Client: The target is an acylphosphatase from an Acidobacteriota bacterium.
Target sequence: MVARRFLITGQVQEVGYRFFVLRAAARHQVLGTVTNHPDGSVEVIAEGDRQAMADFKNDLATGPMMAEVTDIDETDIPVTGLFRDFRVDH
Starting nanobody: QVQLVESGGGLVQTGDSLRLSCAASGRTSNIVVMGWFRQAPGKERELVAAIYVRTGETYYADFAKGRFTISRDNAKNMLYLRMSSLKPEDTAVYYCAAKVLLDSGGVLGTKNYWGQGTQVTVSS

The predicted pose of the binder on its target:
Amino acid sequence: MVARRFLITGQVQEVGYRFFVLRAAARHQVLGTVTNHPDGSVEVIAEGDRQAMADFKNDLATGPMMAEVTDIDETDIPVTGLFRDFRVDH
Amino acid sequence: QVQLVESGGGLVQTGDSLRLSCAASGRTSNIVVMGWFRQAPGKERELVAAIYVRTGETYYADFAKGRFTISRDNAKNMLYLRMSSLKPEDTAVYYCAAKVLLDSGGVLGTKNYWGQGTQVTVSS
């Protein structure tokens, strides 16, 4: 079990990115949240298996067809065990 | 580094079917998503459908569900859009697009490549 914070920049809002992330999290059995930030970036907090987290990051970089990801800032964070699912946070 | 060439557009009547094709060439090994967009005069470009190369998972815009089918031939690097029950509202230039995964200097991201488009005109 590992935990990561991803900050995704690029053309990533109003392009279906958060719903794409929900589907990717379900595929990889990752728990956490995805949030739009006012500056146009998207933040993902994720907890899951180490191998699944690497595959999940590749999906974040891919994004839906409408998106264009220019950078992902990844930070190791402590595992909390507090997430029960993966949600869009408003 | 990736070239996309659309074909198959034309003038058709309401209710007709049409199949668009897109040939991909160049460095195609890092293509992760392919899709079709359209742009009608005075409107913004909009996604029609997409297909994810690794999983084969498809996505359709609401207006395309039930009428359009996206598919891909991996061996030929071809992308297709079968359009049925066409309406005048489907009149647009249709663009093929490919999303390429980049891992340069440790920065993971993507870039979209575009074809020049093929015109579809649906008359009443």

Consultant: All the structures and changes in binding that follow are predictions, not measurements.

Client: Numbering the nanobody sequentially, what does K99L in CDR3 do?

Consultant: It is predicted to bind far worse. The binder's Lys99 lies against the target's Thr62 and Met65 and hydrogen-bonds to the backbone of Pro64, Met65 and Ala67. The mutant has no reliable pose, probably because leucine lacks the amino group that anchors this target loop. The starting design remains the template, our best so far.

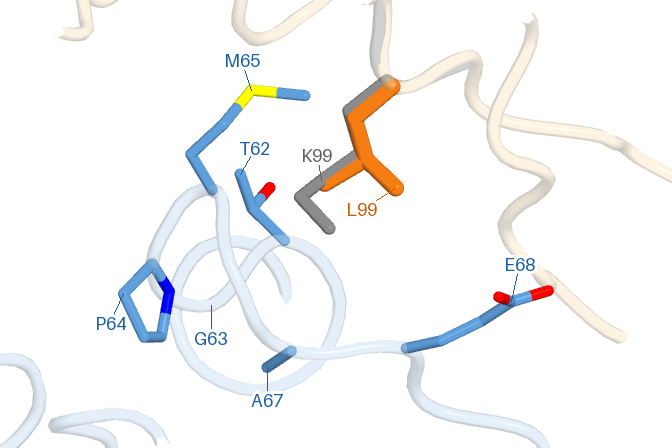
K99L laid onto the starting pose near Thr62, Pro64, Met65 and Ala67, with the old side chain gray, the new one orange and target residues blue. Here and below, any dashes link polar atoms that lie close in one sampled model; the text counts only contacts that most of the models share.

Client: What about G109Y, also in CDR3?

Consultant: This design ranks higher. Glycine only grazes the target's Ala61 and Val69, whereas tyrosine rests on Thr70, plausibly covering more of that strand. Elsewhere, the binder's Leu101 reaches the target's Ala61, and the binder's Tyr52 gains a hydrogen bond to the Met65 backbone as Asn112 loses one. G109Y enters the template.

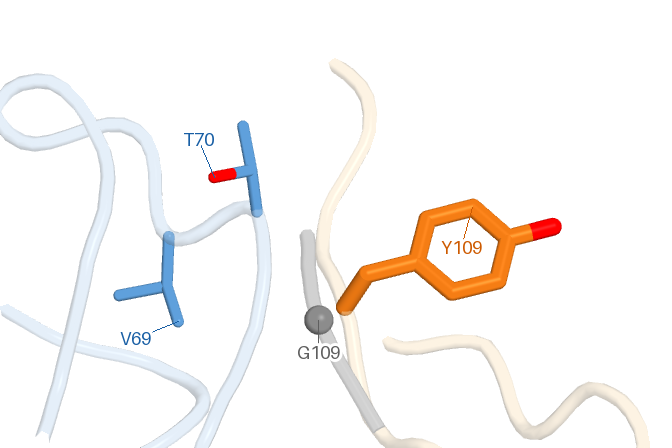
G109Y beside the target's Val69 and Thr70.

Client: And A50V in CDR2 with T110P in CDR3?

Consultant: The pair is predicted to impair binding severely, leaving no dependable pose. The binder's Ala50 sits against the target's Met65, where valine might be crowded. The binder's Thr110 touches the target's Thr62 and pairs backbone to backbone with Val69, which proline could disrupt because it has no amide hydrogen. Either could be responsible, and neither is kept.

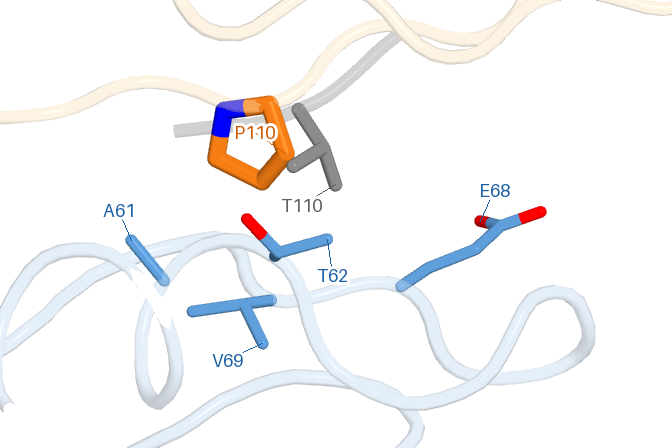
T110P near the target's Ala61, Thr62 and Val69.

Client: How does N30R in CDR1 fare?

Consultant: It ranks about level with the template, which stays as it is. Neither asparagine nor arginine keeps in contact with the target, so the added charge seems to have no partner.

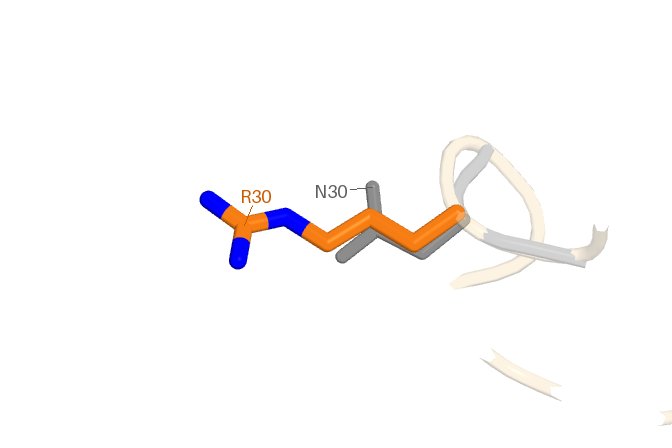
N30R, with no target residue near enough to be drawn.

Client: Suppose K99T, V107K and T110G are combined in CDR3.

Consultant: That design ranks much lower and is dropped. With no trustworthy pose, only the old contacts can guide us. Threonine at 99 is probably too short to reach the target loop as lysine does, and glycine at 110 has no side chain to rest on Thr62. Lysine at 107 might attract the target's Asp71, which the valine touches, but any benefit is hidden here.

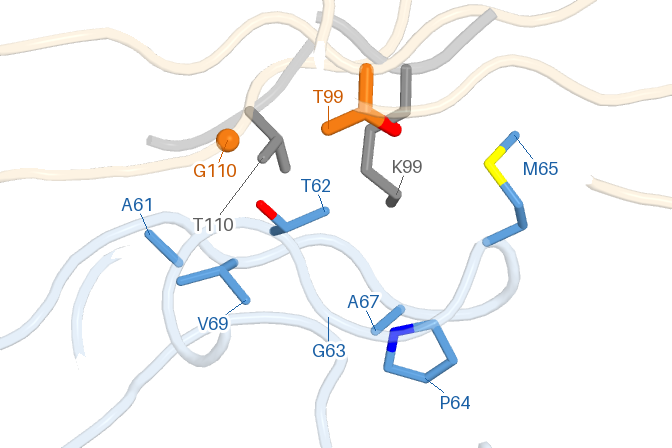
K99T and T110G near the target's Thr62, Met65, Ala67 and Val69.

Client: What happens with R54G in CDR2 and S104T in CDR3?

Consultant: Predicted binding is essentially unchanged, so the template stands. The binder's Arg54 forms a salt bridge with the target's Asp59 but also lies near the positive Arg27. Glycine removes both attraction and repulsion, which may roughly cancel. Position 104 has no lasting target contact with either side chain.

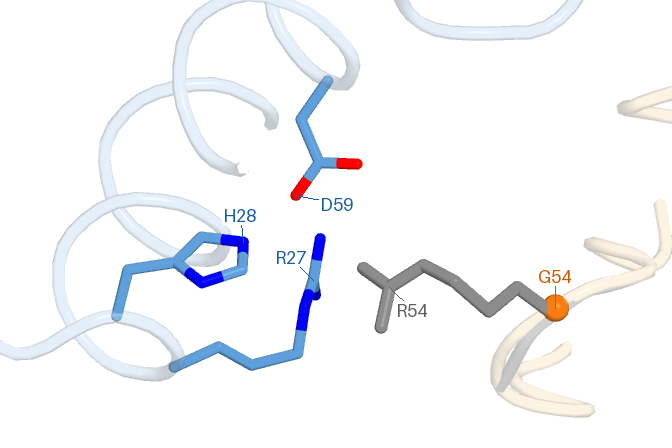
R54G near the target's Arg27, His28 and Asp59.

Client: And Y52S alone, in CDR2?

Consultant: It is predicted to diminish binding. The binder's Tyr52 leans on the target's Phe20 and hydrogen-bonds to the Met65 backbone, while serine holds neither contact. A hydroxyl on so short a side chain apparently cannot span the gap. The tyrosine stays.

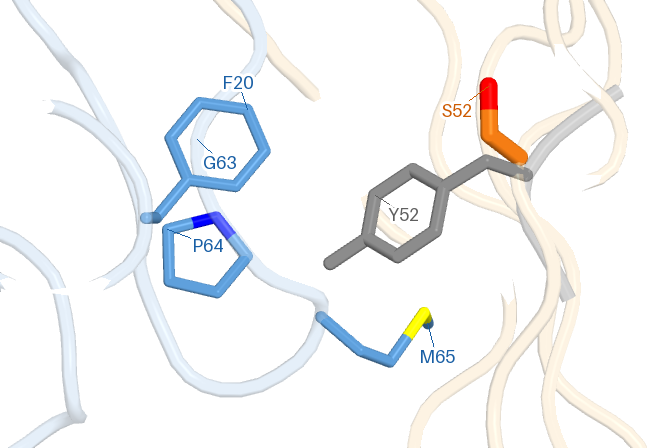
Y52S near the target's Phe20, Pro64 and Met65.

Client: What of Y52H together with V107T and T110I?

Consultant: This design is predicted to bind much worse, and its pose is uncertain. Histidine may not reproduce tyrosine's reach to the target's Phe20 and Met65. Isoleucine puts a larger, nonpolar group beside the backbone pairing with Val69, and threonine adds polarity beside Asp71. Their effects cannot be separated, and the template is unchanged.

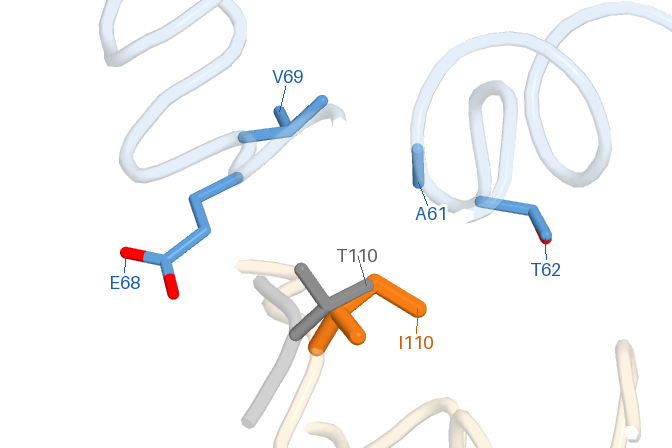
T110I near the target's Ala61, Thr62 and Val69.

Client: How about T110V by itself?

Consultant: It ranks lower, so the threonine stays. Valine has nearly the same shape, with a methyl in place of the hydroxyl, yet it loses the hydrogen bonds to the target's Val69 and only brushes Ala61 and Thr62. Nearby binder residues shift too: Tyr109 leaves the target's Thr70, Leu101 moves from Ala61 to Asn58, and Lys99 trades packing on Thr62 for a bond to its backbone. A polar group at 110 seems to help seat CDR3.

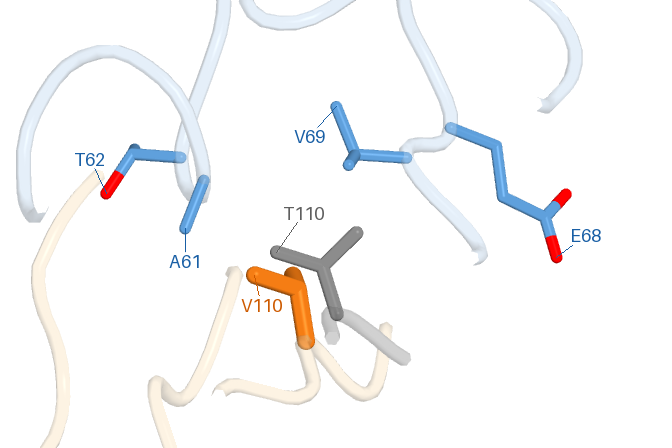
T110V beside the target's Ala61, Thr62 and Val69.

Client: And D103Y with Y109G, both in CDR3?

Consultant: These mutations are predicted to impair binding and are not adopted. Position 103 makes no steady contact before or after, while glycine at 109 gives up the packing on the target's Thr70 and merely skims it and Val69. Since G109Y helped on its own, its reversal is the likelier cause.

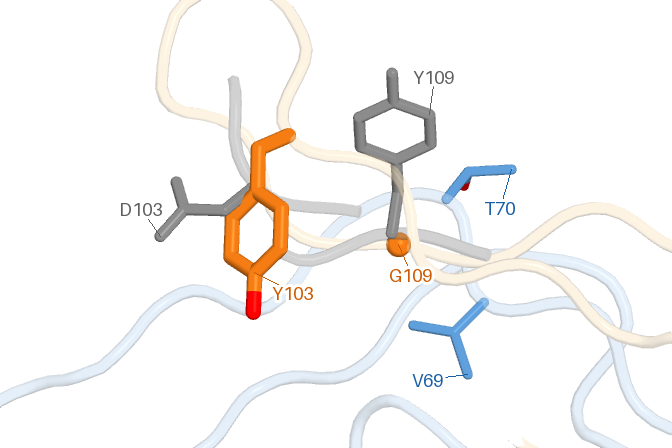
Y109G and D103Y, with the target's Val69 and Thr70.

Client: What about T58R in CDR2, plus L101G and L108G in CDR3?

Consultant: The design ranks far lower, with no convincing pose, and is set aside. The binder's Thr58 has no regular target contact, but both leucines cover Ala61 on a target helix, and Leu108 also meets Lys57. Glycines would strip away that nonpolar cover and could loosen CDR3, although the arginine may contribute too.

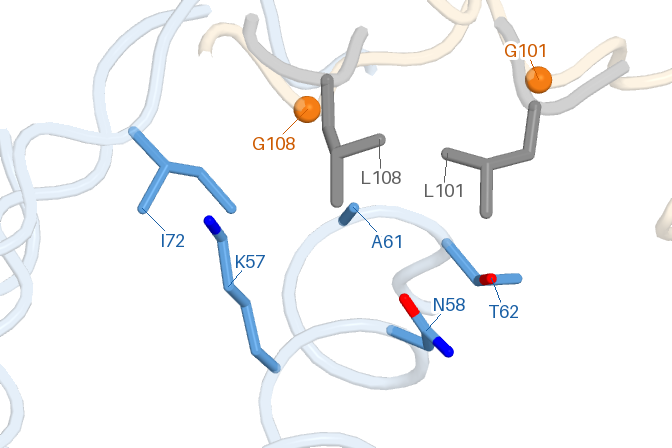
L101G and L108G near the target's Lys57, Asn58 and Ala61.

Client: How do M34K in CDR1, Y52F and L108F do together?

Consultant: They are predicted to diminish binding sharply, and no pose is reliable. The binder's Met34 hardly touches the target's Met65, but this position usually points into the nanobody core, where a charge is costly. Phenylalanine at 52 lacks a hydroxyl to offer the Met65 backbone, and at 108 it may fit poorly against the target's Lys57 and Ala61. These remain possibilities, and the template holds.

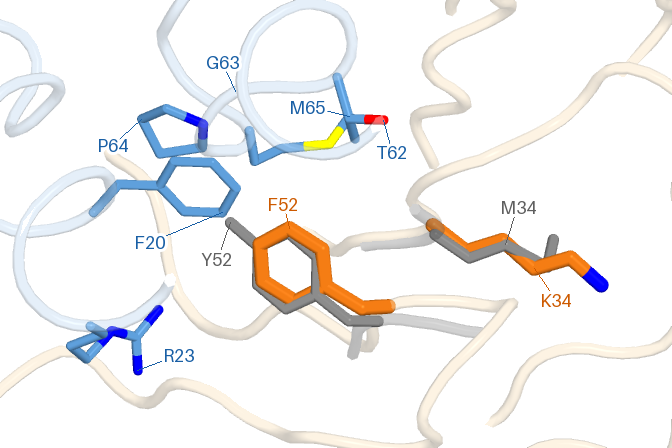
Y52F and M34K near the target's Phe20, Pro64 and Met65.

Client: And A98L, K99D and Y109D, all in CDR3?

Consultant: The combination is predicted to bind far worse and is discarded. The binder's Ala98 has only a glancing contact with the target's Met65. Aspartate at 99 would put a negative charge toward backbone carbonyls that suit lysine, and at 109 it removes the ring resting on the target's Thr70. Without a credible pose blame is uncertain, though the loss fits the earlier replacements of Lys99.

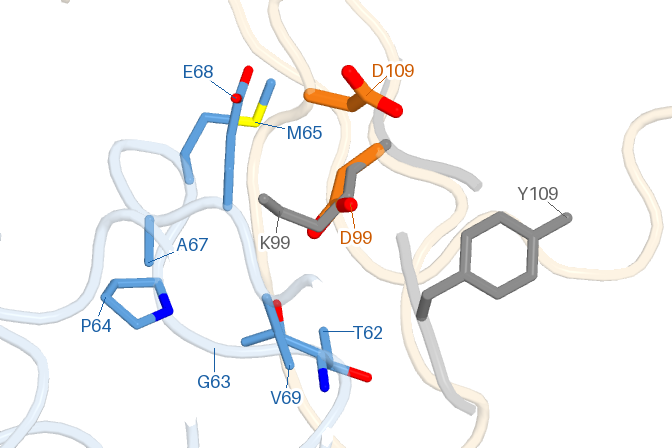
K99D and Y109D laid onto the template's pose near the target's Thr62, Met65, Ala67 and Val69.

Client: What does S104T do with T110N?

Consultant: The pair is predicted to boost binding greatly and becomes the template. Asparagine at 110 keeps the backbone pairing with the target's Val69, packs against it, and adds hydrogen bonds to the backbone of Ala61 and Thr62. Its amide is well suited to carbonyls exposed at a helix end. The binder's Leu101 also gains the target's Asn58, and its Arg54 is no longer near the target's Arg27.

Client: Can the two mutations be told apart?

Consultant: Not strictly. But Thr104 makes no steady contact, and S104T appeared earlier in a design that ranked level, so Asn110 is the probable source.

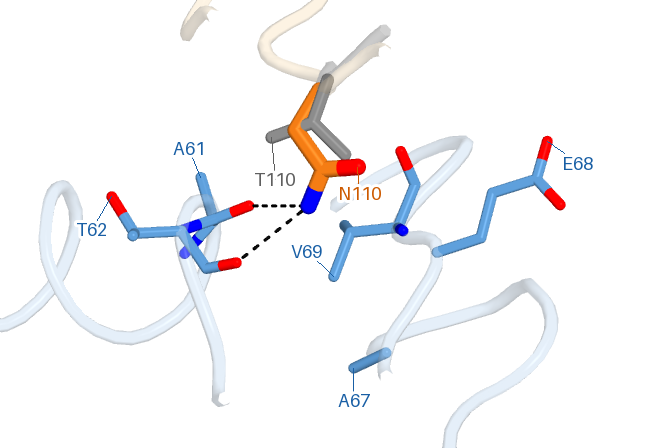
T110N beside the target's Ala61, Thr62 and Val69.

Client: What about A98G with L101V?

Consultant: This design ranks much lower, and the template is retained. Position 98 still just grazes the target's Met65, but the shorter valine loses leucine's packing on Asn58 and Ala61. The binder's Lys99 loses its bond to the Met65 backbone, Val107 leaves Asp71, and Leu108 slips off Lys57. New contacts from the binder's Leu108 to Val69 and Asn112 to Met65 do not seem to compensate. Either lost reach or glycine's flexibility could be unsettling CDR3.

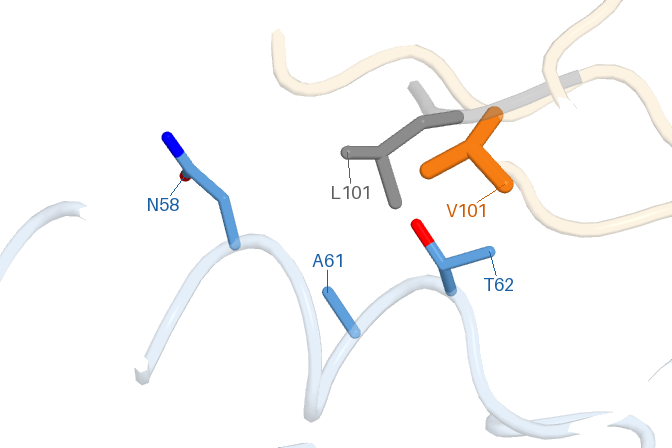
L101V near the target's Asn58, Ala61 and Thr62.

Client: And A98M, V107T and N112M, again in CDR3?

Consultant: Together they are predicted to improve binding, and all join the template. Met112 packs against the target's Met65, which asparagine scarcely reached, a sensible nonpolar match. Thr107 keeps valine's contact with the target's Asp71, while Met98 has no steady target contact. The binder's Lys99 also gains hydrogen bonds to the backbone of Thr62 and Pro64. No single mutation can take the credit.

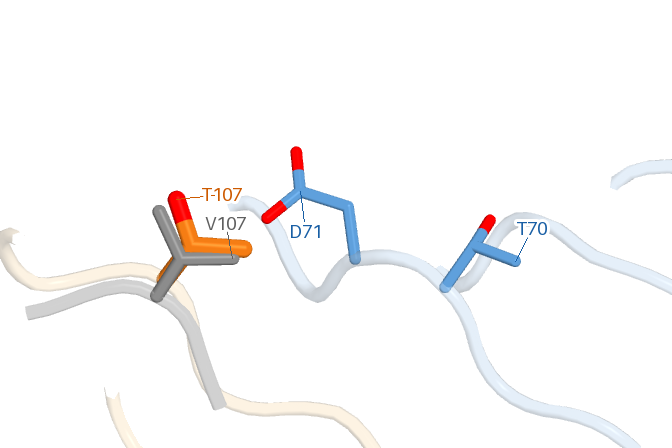
V107T beside the target's Thr70 and Asp71.

Client: How does V33P in CDR1 fare with T107S?

Consultant: The design is predicted to bind much worse and is not kept. Proline preserves valine's contact with the target's Met65 and adds Thr62, while serine largely loses touch with Asp71. Those contacts hardly explain so large a drop; proline may strain the binder's backbone.

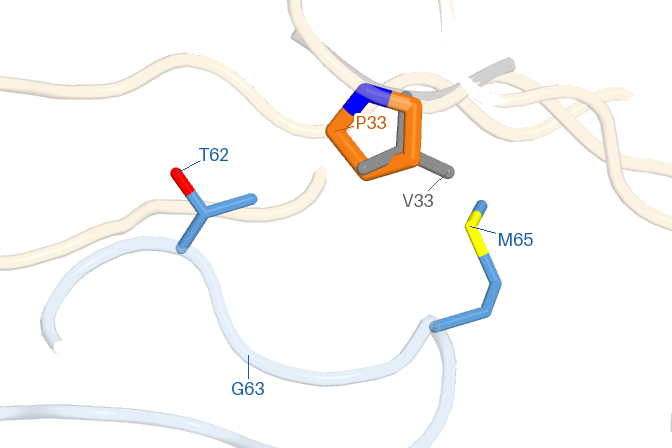
V33P near the target's Thr62, Gly63 and Met65.

Client: Which design is best overall?

Consultant: The one carrying A98M, S104T, V107T, G109Y, T110N and N112M. It ranks far higher than the start, and its modelled interface is confident.
Final sequence: QVQLVESGGGLVQTGDSLRLSCAASGRTSNIVVMGWFRQAPGKERELVAAIYVRTGETYYADFAKGRFTISRDNAKNMLYLRMSSLKPEDTAVYYCAMKVLLDTGGTLYNKMYWGQGTQVTVSS

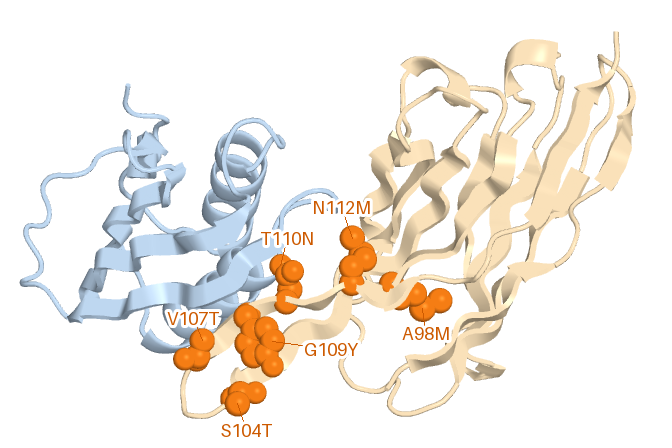
The final complex, with the target pale blue, the binder pale orange and side chains that differ from the start as orange spheres.

Client: What does this target want from a binder?

Consultant: The predictions favor polar groups that reach the target's exposed backbone from Ala61 to Val69. On the binder, that means lysine at 99, asparagine at 110 and tyrosine at 52, whose ring also meets the target's Phe20.

Around those anchors, they favor nonpolar packing. The binder's Val33, Phe37, Leu47, Ala50 and Met112 surround the target's Met65, with Phe37 and Leu47 also covering Met66. Its Leu101 and Leu108 lie on the helix around Ala61, while Tyr109 and Thr107 rest on the strand at Thr70 and Asp71. Binder positions 30 and 104 look tolerant, and the salt bridge from Arg54 appears dispensable.

The predictions argue against replacing Lys99, shrinking Tyr52 or Tyr109, and putting a nonpolar side chain at 110. Shortening the leucines or adding prolines at the interface also looks unfavorable, though that evidence comes only from combined mutations.